# Minibinder design against a Bacteroidota J domain-containing protein

Target sequence: MDYFDTLQVPVQIFLDEKLLRQQYLRLSREVHPDFHTLKDEDSREQSLVSATAITNAYTCLKDFDSRLQYILKESGVLAVDEKSTLPPDFLMEMMDFNDAILGADTDDARAVLKEDLRKMEDALLGEVSPYLQSFDSGKREMDVLQPIKDFYMKKRYLWRLQQQLNSRA

Starting binder sequence: PPPSYEELRLAALRALQRARADGADEEEEDEAADLLIEFYIKYMRQDGARNPMSEEDLDAFFDALQ

Modelled complex:
């Protein structure tokens, strides 16, 4: 996975964010085009290309959701335009949430639903955590990747419900 | 509207000065570092070729973050 190689950090879902920052700063200083007194325009342009690549990698990997999506795409289990295929029982529960959001007409009702969505996200994370830890230990098999993909797809749906709930304020 | 380069730079410098002057804890230093890195990323993406930093300013920026 090119971004992890670019920043010289391990391929991990639970990436040490202080290490990531340290690597970004060290590498950015080493390649910065304005530090080089190079007279050659090609060498300065190559330094800018390298600095841009380092920055793109950091921006992707510093955010948990972007990092997770990148890992799943690079692992070949998430297509660029993949439509969500969620389990029917999860979709039914989400339809109940969506109906509750549409009927929430007070700040107190919306606050209760925000907390319920947060608890659901925490429960999903708890359920997938053994698979996330297996991935970080180096396992790349489909019986590890599929639960992680399912978690990402559910998390993305919850994020959309959270945005819908915030917009009704 | 998103903050300009100068707005981010000034906010990051003020945060770093607060963190250093008052014997700030690790979280205050991390916040200051994150603001300076946000300034640097915005510089690299939007204005790096048009508004190059002096070598002295770059050294000061990276020294502040170490």
């Amino acid at each position: 996975m090119d971004y992890f190689d670019t920043l010289q950090v391990p391929v991990q879902i639970f990436l040490d964010e202080k290490l990531l920052r340290q690597q970004y700063l060290r590498l950015s200083r080493e390649v910065h085009p304005d530090f080089h007194t190079l007279k050659d325009e090609d060498s300065r342009e190559q330094s800018l290309v390298s600095a841009t690549a380092i920055t793109n990698a950091y921006t992707c990997l510093k955010d948990f959701d972007s990092r997770l999506q990148y890992i799943l795409k690079e692992s070949g289990v998430l297509a660029v335009d993949e439509k969500s295929t969620l389990p029917p029982d999860f979709l039914m529960e989400m339809m109940d949430f969506n109906d509750a959001i549409l009927g929430a007409d007070t700040d107190d009702a919306r606050a209760v639903l925000k907390e319920d969505l947060r608890k659901m996200e925490d429960a999903l994370l708890g359920e997938v955590s053994p698979y996330l830890q297996s991935f970080d230990s180096g396992k790349r098999e489909m019986d590890v990747l599929q639960p992680i993909k399912d978690f990402y797809m559910k998390k993305r749906y919850l994020w959309r419900l959270q945005q819908q709930l915030n917009s009704r304020a | 509207p998103p903050p300009s380069y100068e707005e981010l730079r000034l906010a990051a410098l003020r945060a770093l000065q607060r963190a250093r002057a008052d014997g700030a804890d690790e979280e205050e230093e991390d916040e200051a570092a994150d603001l300076l890195i946000e300034f640097y990323i915005k510089y690299m993406r939007q204005d790096g070729a048009r508004n190059p930093m002096s070598e002295e300013d770059l050294d000061a920026f990276f020294d502040a973050l170490q």

The target was a J domain-containing protein from Bacteroidota, and the site was mostly helical. At one end, target Lys18 and Arg21 paired with acidic residues on helix 2 of the 66-residue binder. Further along, that helix lay against target Tyr24, Leu25, Ser28, Thr55 and Tyr58. The binder's helix 3 covered target Arg29 and the stretch from His32 to Phe35.

All structures and binding effects described here were computed, and none was measured. Each design was made from, and compared with, the template, meaning the best binder up to that point.

## The contact faces of helices 2 and 3

The first design combined Ala33 to Phe, Glu55 to Arg and Phe62 to Tyr, and predicted affinity for the target was reduced. In the starting binder, Ala33 had only grazed target Arg21, Glu55 had rested on target Phe35, and Phe62 had lain against target Ser28 and Arg29. The variant could not be placed reliably, so its contacts offered no explanation and the template was kept.

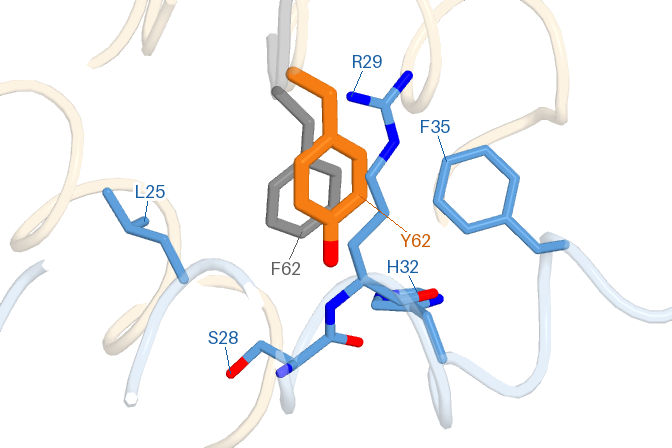
Phe62 to Tyr, overlaid on the earlier pose near target Ser28, Arg29 and His32, with the old side chain gray, the new one orange and target residues blue. These views use one predicted model apiece and draw its polar contacts as dashes; some don't hold up in repeat predictions, and the text doesn't count them.

Relative to the template, a design with Ile41 to Thr, Phe62 to Lys and Gln66 to Tyr was predicted to bind worse. Ile41 had contacted target Thr55 and Tyr58, while Gln66 had only brushed target Arg29. Again no dependable pose emerged. Exchanging the Phe62 ring for a positive charge beside that arginine may have been unfavorable, but it was not tested alone.

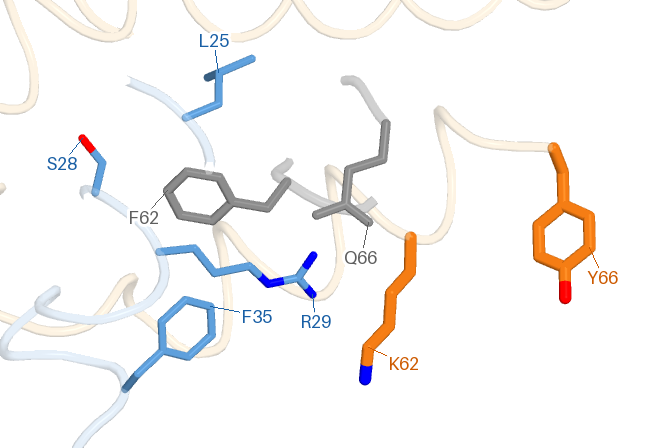
Phe62 to Lys and Gln66 to Tyr, overlaid on the earlier pose near target Leu25, Ser28, Arg29 and Phe35.

Following Ile37 to Tyr and Ile41 to Phe, the binder was expected to bind much more weakly. Ile37 had nestled among target Arg21, Tyr24, Leu25 and Tyr58, with Ile41 one helical turn away. The variant's position was uncertain, though two aromatic rings could plausibly have crowded this closely fitted face.

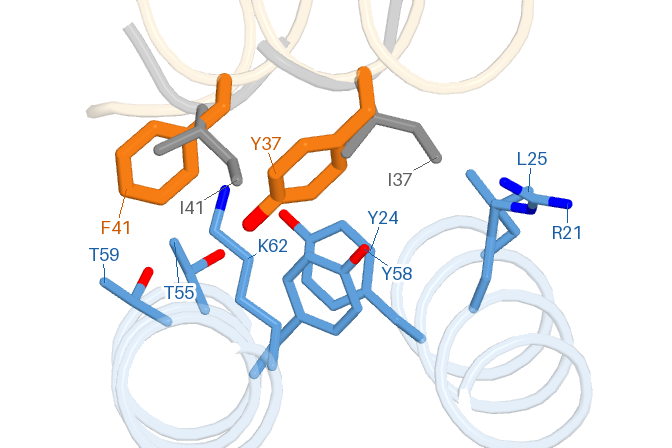
Ile37 to Tyr and Ile41 to Phe, overlaid on the earlier pose near target Arg21, Tyr24, Leu25, Thr55 and Tyr58.

Predicted affinity after Met53 to Phe and Leu65 to Met, both in binder loops, was about unchanged. Met65 lay on target Leu25 as the leucine had, a like-for-like hydrophobic exchange. Position 53 lost its backbone hydrogen bond to target Asp34, and binder Leu58 lost contact with target His32, at little apparent net cost. Neither substitution was kept.

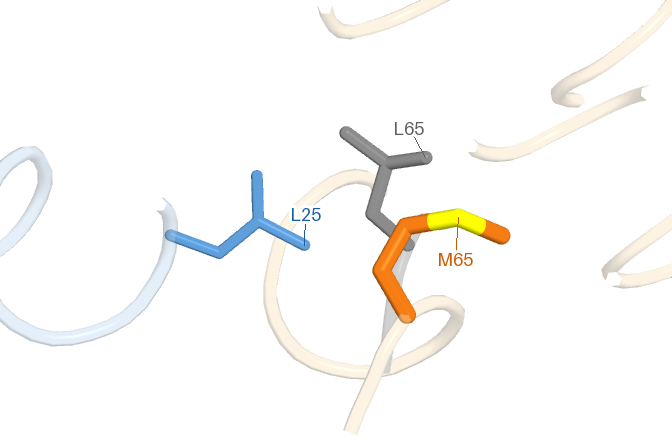
Leu65 to Met beside target Leu25.

## The basic patch and the middle of the site

A design with Ala33 to Glu, Met44 to Val and Glu55 to Ser was predicted to bind better than the template. Glu33 formed a salt bridge with target Arg21, which alanine could not do. Val44 rested on target Ala51, whereas the methionine had reached target His32. Ser55 gave up the contact with target Phe35 and hydrogen-bonded to the backbone of target Asp34. Any of these could have contributed, and all three entered the new template.

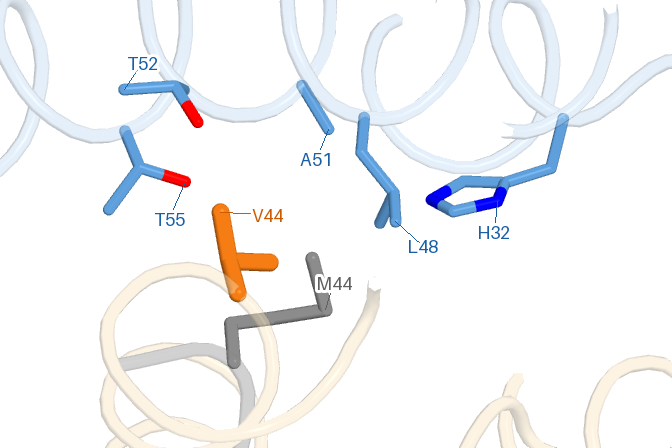
Met44 to Val among target His32, Leu48, Ala51, Thr52 and Thr55.

Following Glu33 to Asp alone, modelled binding was weaker. Both acids formed a salt bridge with target Arg21, so the contacts did not explain the difference. Aspartate is shorter and less favorable in a helix, and either property may have mattered. Glu33 stayed.

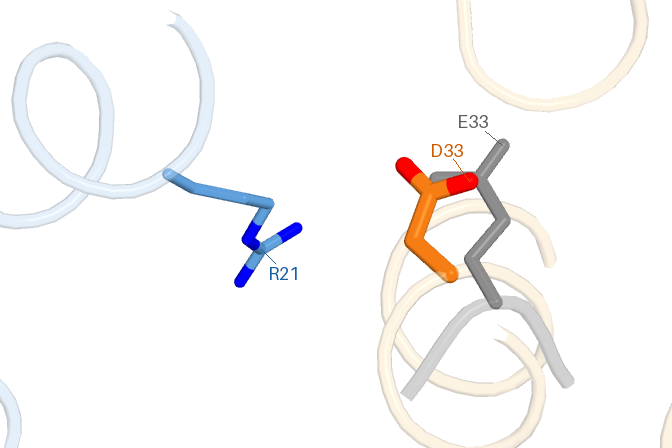
Glu33 to Asp beside target Arg21.

Computed affinity after Tyr43 to Trp and Gly48 to Ala was essentially unchanged. Neither original residue had a persistent target contact in this template. Trp43 reached target Phe35, Ala48 skimmed target Leu48, and binder Ser55 picked up target His36. The added contacts brought no clear benefit, and the pair was not adopted.

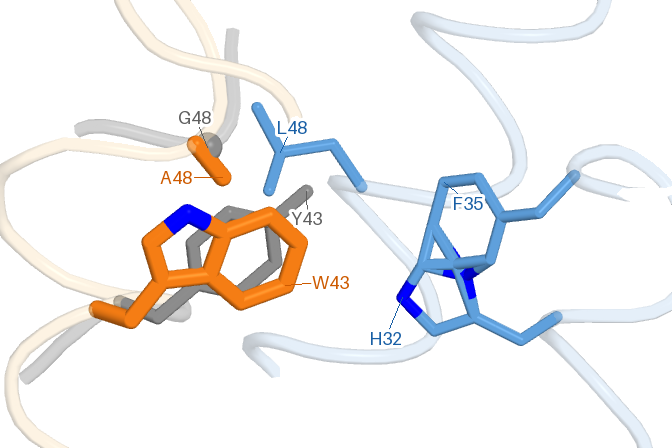
Tyr43 to Trp and Gly48 to Ala near target His32, Phe35 and Leu48.

Relative to the template, Ile41 to Ala alone was predicted to bind far worse. The isoleucine had lain against target Thr55, Tyr58 and Thr59, while alanine only grazed target Tyr24 and Thr55. This template apparently depended on the packing that the larger, branched side chain supplied.

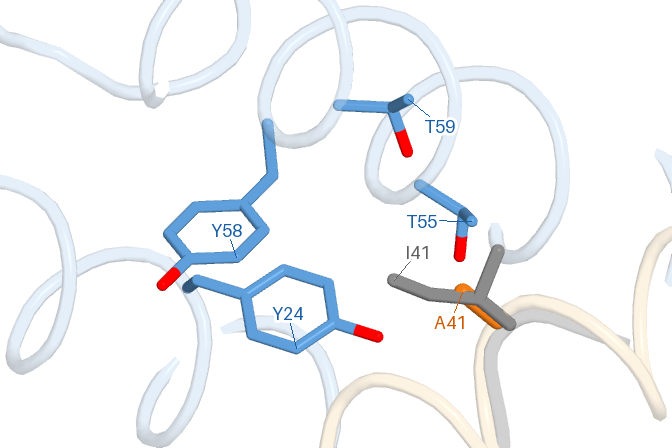
Ile41 to Ala near target Tyr24, Thr55, Tyr58 and Thr59.

Following Ala24 to Glu, Asp34 to Glu and Ile41 to Ala, the binder was expected to bind much more weakly. In the template, Ala24 had no regular target contact and binder Asp34 paired with target Arg21. No reliable pose was obtained. Removing the Ile41 packing could have been enough to account for the drop, leaving the effects of the two glutamates unknown.

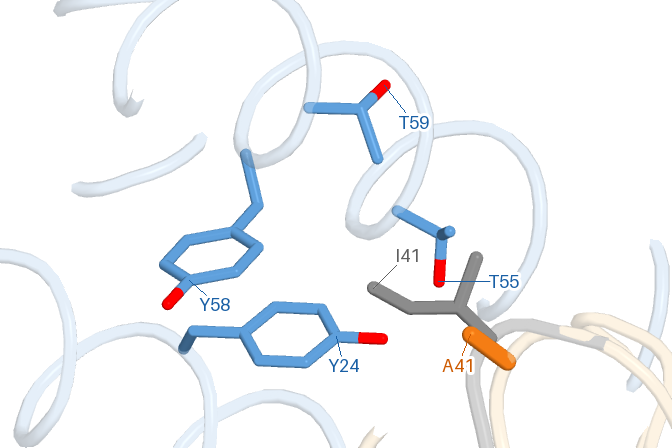
Ile41 to Ala, overlaid on the earlier pose near target Tyr24, Thr55, Tyr58 and Thr59.

## The flanks of helix 2 and the binder's tail

Predicted affinity after Asp25 to Ser, Tyr40 to Phe and Leu65 to Phe stayed about the same. Position 25 made no lasting contact either way. Tyr40 had touched target Tyr24, Ser28 and His32 and hydrogen-bonded to the histidine. Phe40, lacking the hydroxyl, lost that bond and lay on target Leu25 and Ser28. Phe65 kept the contact with target Leu25, while binder Arg45 stopped packing against target Thr59. The template was retained.

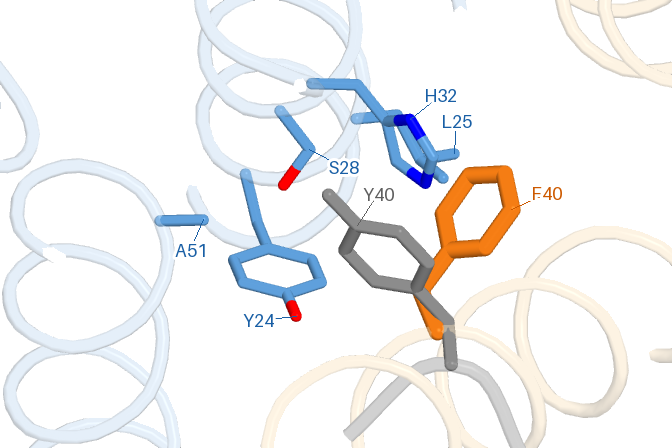
Tyr40 to Phe among target Tyr24, Leu25, Ser28, His32 and Ala51.

A design with Glu38 to Asn and Gln66 to Asp was predicted to bind about as well as the template. Glu38 had formed a salt bridge with target Lys62, which the neutral asparagine only brushed. Neither residue at position 66 engaged the target consistently. The salt bridge seemed dispensable, but the substitutions were not kept.

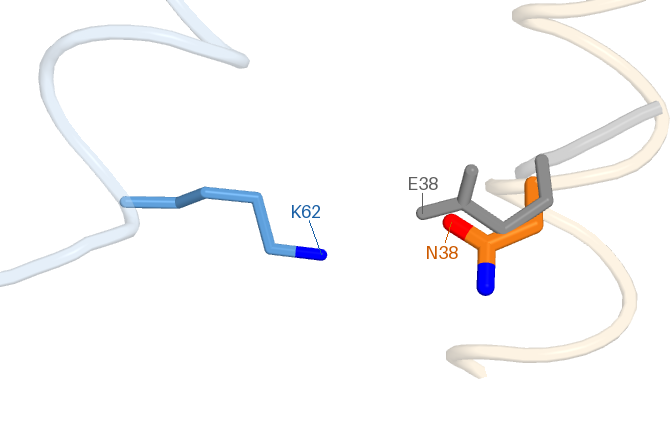
Glu38 to Asn beside target Lys62.

Following Leu65 to His alone, modelled binding was stronger. The leucine had rested on target Leu25, whereas the more polar histidine held no stable target contact. Binder Glu33 and Leu36 now touched target Leu25 instead. Withdrawing a hydrophobic tail residue may have let helix 2 settle onto that spot. His65 was carried forward.

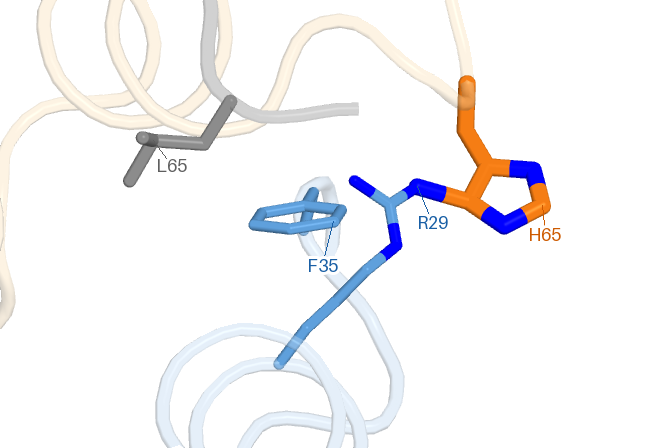
Leu65 to His, with the old binder overlaid on the new pose, near target Arg29 and Phe35.

## Helix 2 and the surroundings of target His32

Predicted affinity after Ile41 to Ala and Tyr43 to Trp improved. Ile41 had contacted target Tyr24, Thr55, Tyr58 and Thr59, and alanine again only skimmed the first two. Where Tyr43 had grazed target His32, however, the broad Trp43 ring lay against target His32, Pro33 and Leu48. Binder Met53 also gained contact with target His32, and binder Ala64 with target Phe35.

Both substitutions joined the template. Before His65 was present, Ala41 had been very costly and a design containing Trp43 had been neutral. The smaller residue may have allowed a shift that seated the tryptophan, although neither substitution was tested alone on the His65 template.

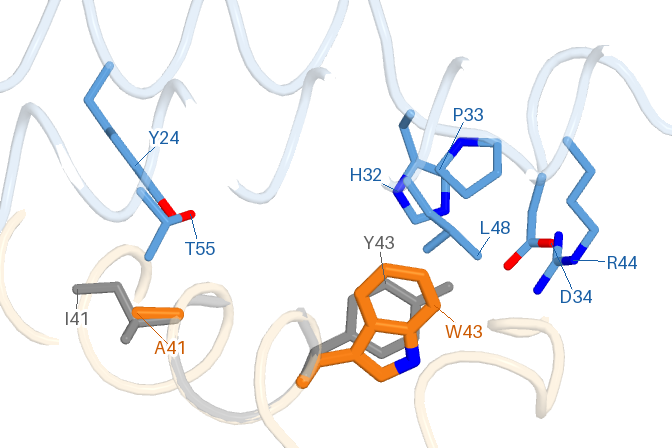
Tyr43 to Trp and Ile41 to Ala near target Tyr24, His32, Pro33, Leu48 and Thr55.

Relative to the new template, Asp25 to Ser was predicted to bind about the same. Neither side chain at this loop position engaged the target. Elsewhere, binder Pro52 gained contact with target Arg44 and binder Phe62 with target His32, while binder Tyr40 lost its hydrogen bond to that histidine. Asp25 remained.

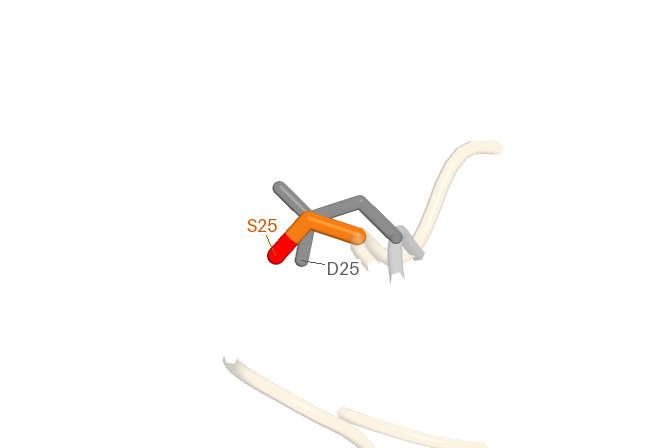
Asp25 to Ser, with no target residue close enough to be drawn.

## Polar contacts and the tail

Following Asp34 to Glu, Arg45 to Leu and Asp57 to Glu, the binder was expected to bind far more weakly. Glu34 preserved the salt bridge with target Arg21, and position 57 stayed clear of the target. Leu45 touched target Thr55 but could not replace the arginine's hydrogen bonds to target Asn56 and Thr59. The salt bridge from binder Glu33 to target Lys18 also disappeared, as did backbone hydrogen bonds from binder Ala49 to target Arg44 and binder Phe62 to target Arg29. These polar losses probably mattered, but no single substitution could be blamed, and none was kept.

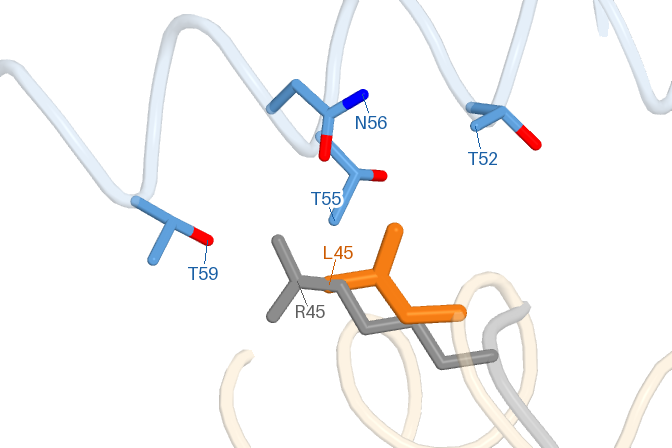
Arg45 to Leu near target Thr52, Thr55, Asn56 and Thr59.

Computed affinity after His65 to Phe was reduced. Phenylalanine restored the tail's contact with target Leu25, but binder Phe62 lost its backbone hydrogen bond to target Arg29 and binder Ala64 left target Phe35. Leucine, methionine and phenylalanine had all settled on that target leucine, which suggested that a hydrophobic residue here drew the tail into a less favorable arrangement. His65 stayed.

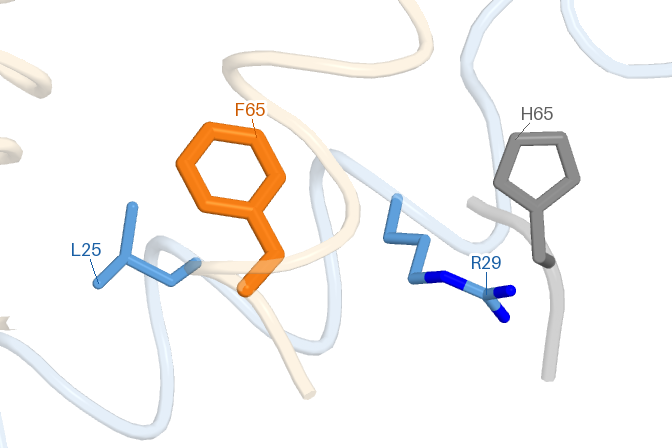
His65 to Phe, with the old binder overlaid on the new pose, near target Leu25 and Arg29.

## What the predictions favored

The best design carried Ala33 to Glu, Ile41 to Ala, Tyr43 to Trp, Met44 to Val, Glu55 to Ser and Leu65 to His. It was predicted to bind far better than the starting binder, with a confidently modelled interface.

Final binder sequence: PPPSYEELRLAALRALQRARADGADEEEEDEAEDLLIEFYAKWVRQDGARNPMSSEDLDAFFDAHQ

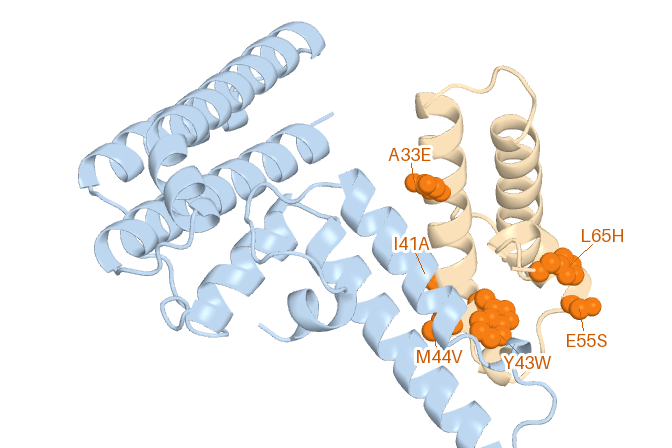
The whole final complex, with the target pale blue, the binder pale orange and side chains that differ from the start as orange spheres.

The predictions favored an acidic cluster of binder Asp30, Glu33 and Asp34 facing target Lys18 and Arg21, with glutamate preferred over aspartate at 33. Hydrophobic Leu36 and Ile37 covered target Leu25, and Ile37 also reached target Tyr24 and Tyr58. Binder Tyr40, Trp43, Met53 and Leu58 surrounded target His32 with aromatic and aliphatic side chains, while Leu58, Phe62 and Ala64 covered target Phe35. The compact binder Val44 fitted against target Ala51 and Thr52, and Arg45 supplied hydrogen bonds to target Asn56 and Thr59.

At binder position 65, the models preferred polar histidine to leucine or phenylalanine. They disfavored aromatic rings at 37 and 41 together, as well as the combinations that replaced Phe62, Asp34 or Arg45, although those positions were never changed alone. Position 41 depended on context: alanine was favored in the company of Trp43 and His65, and without them the predictions called for keeping isoleucine.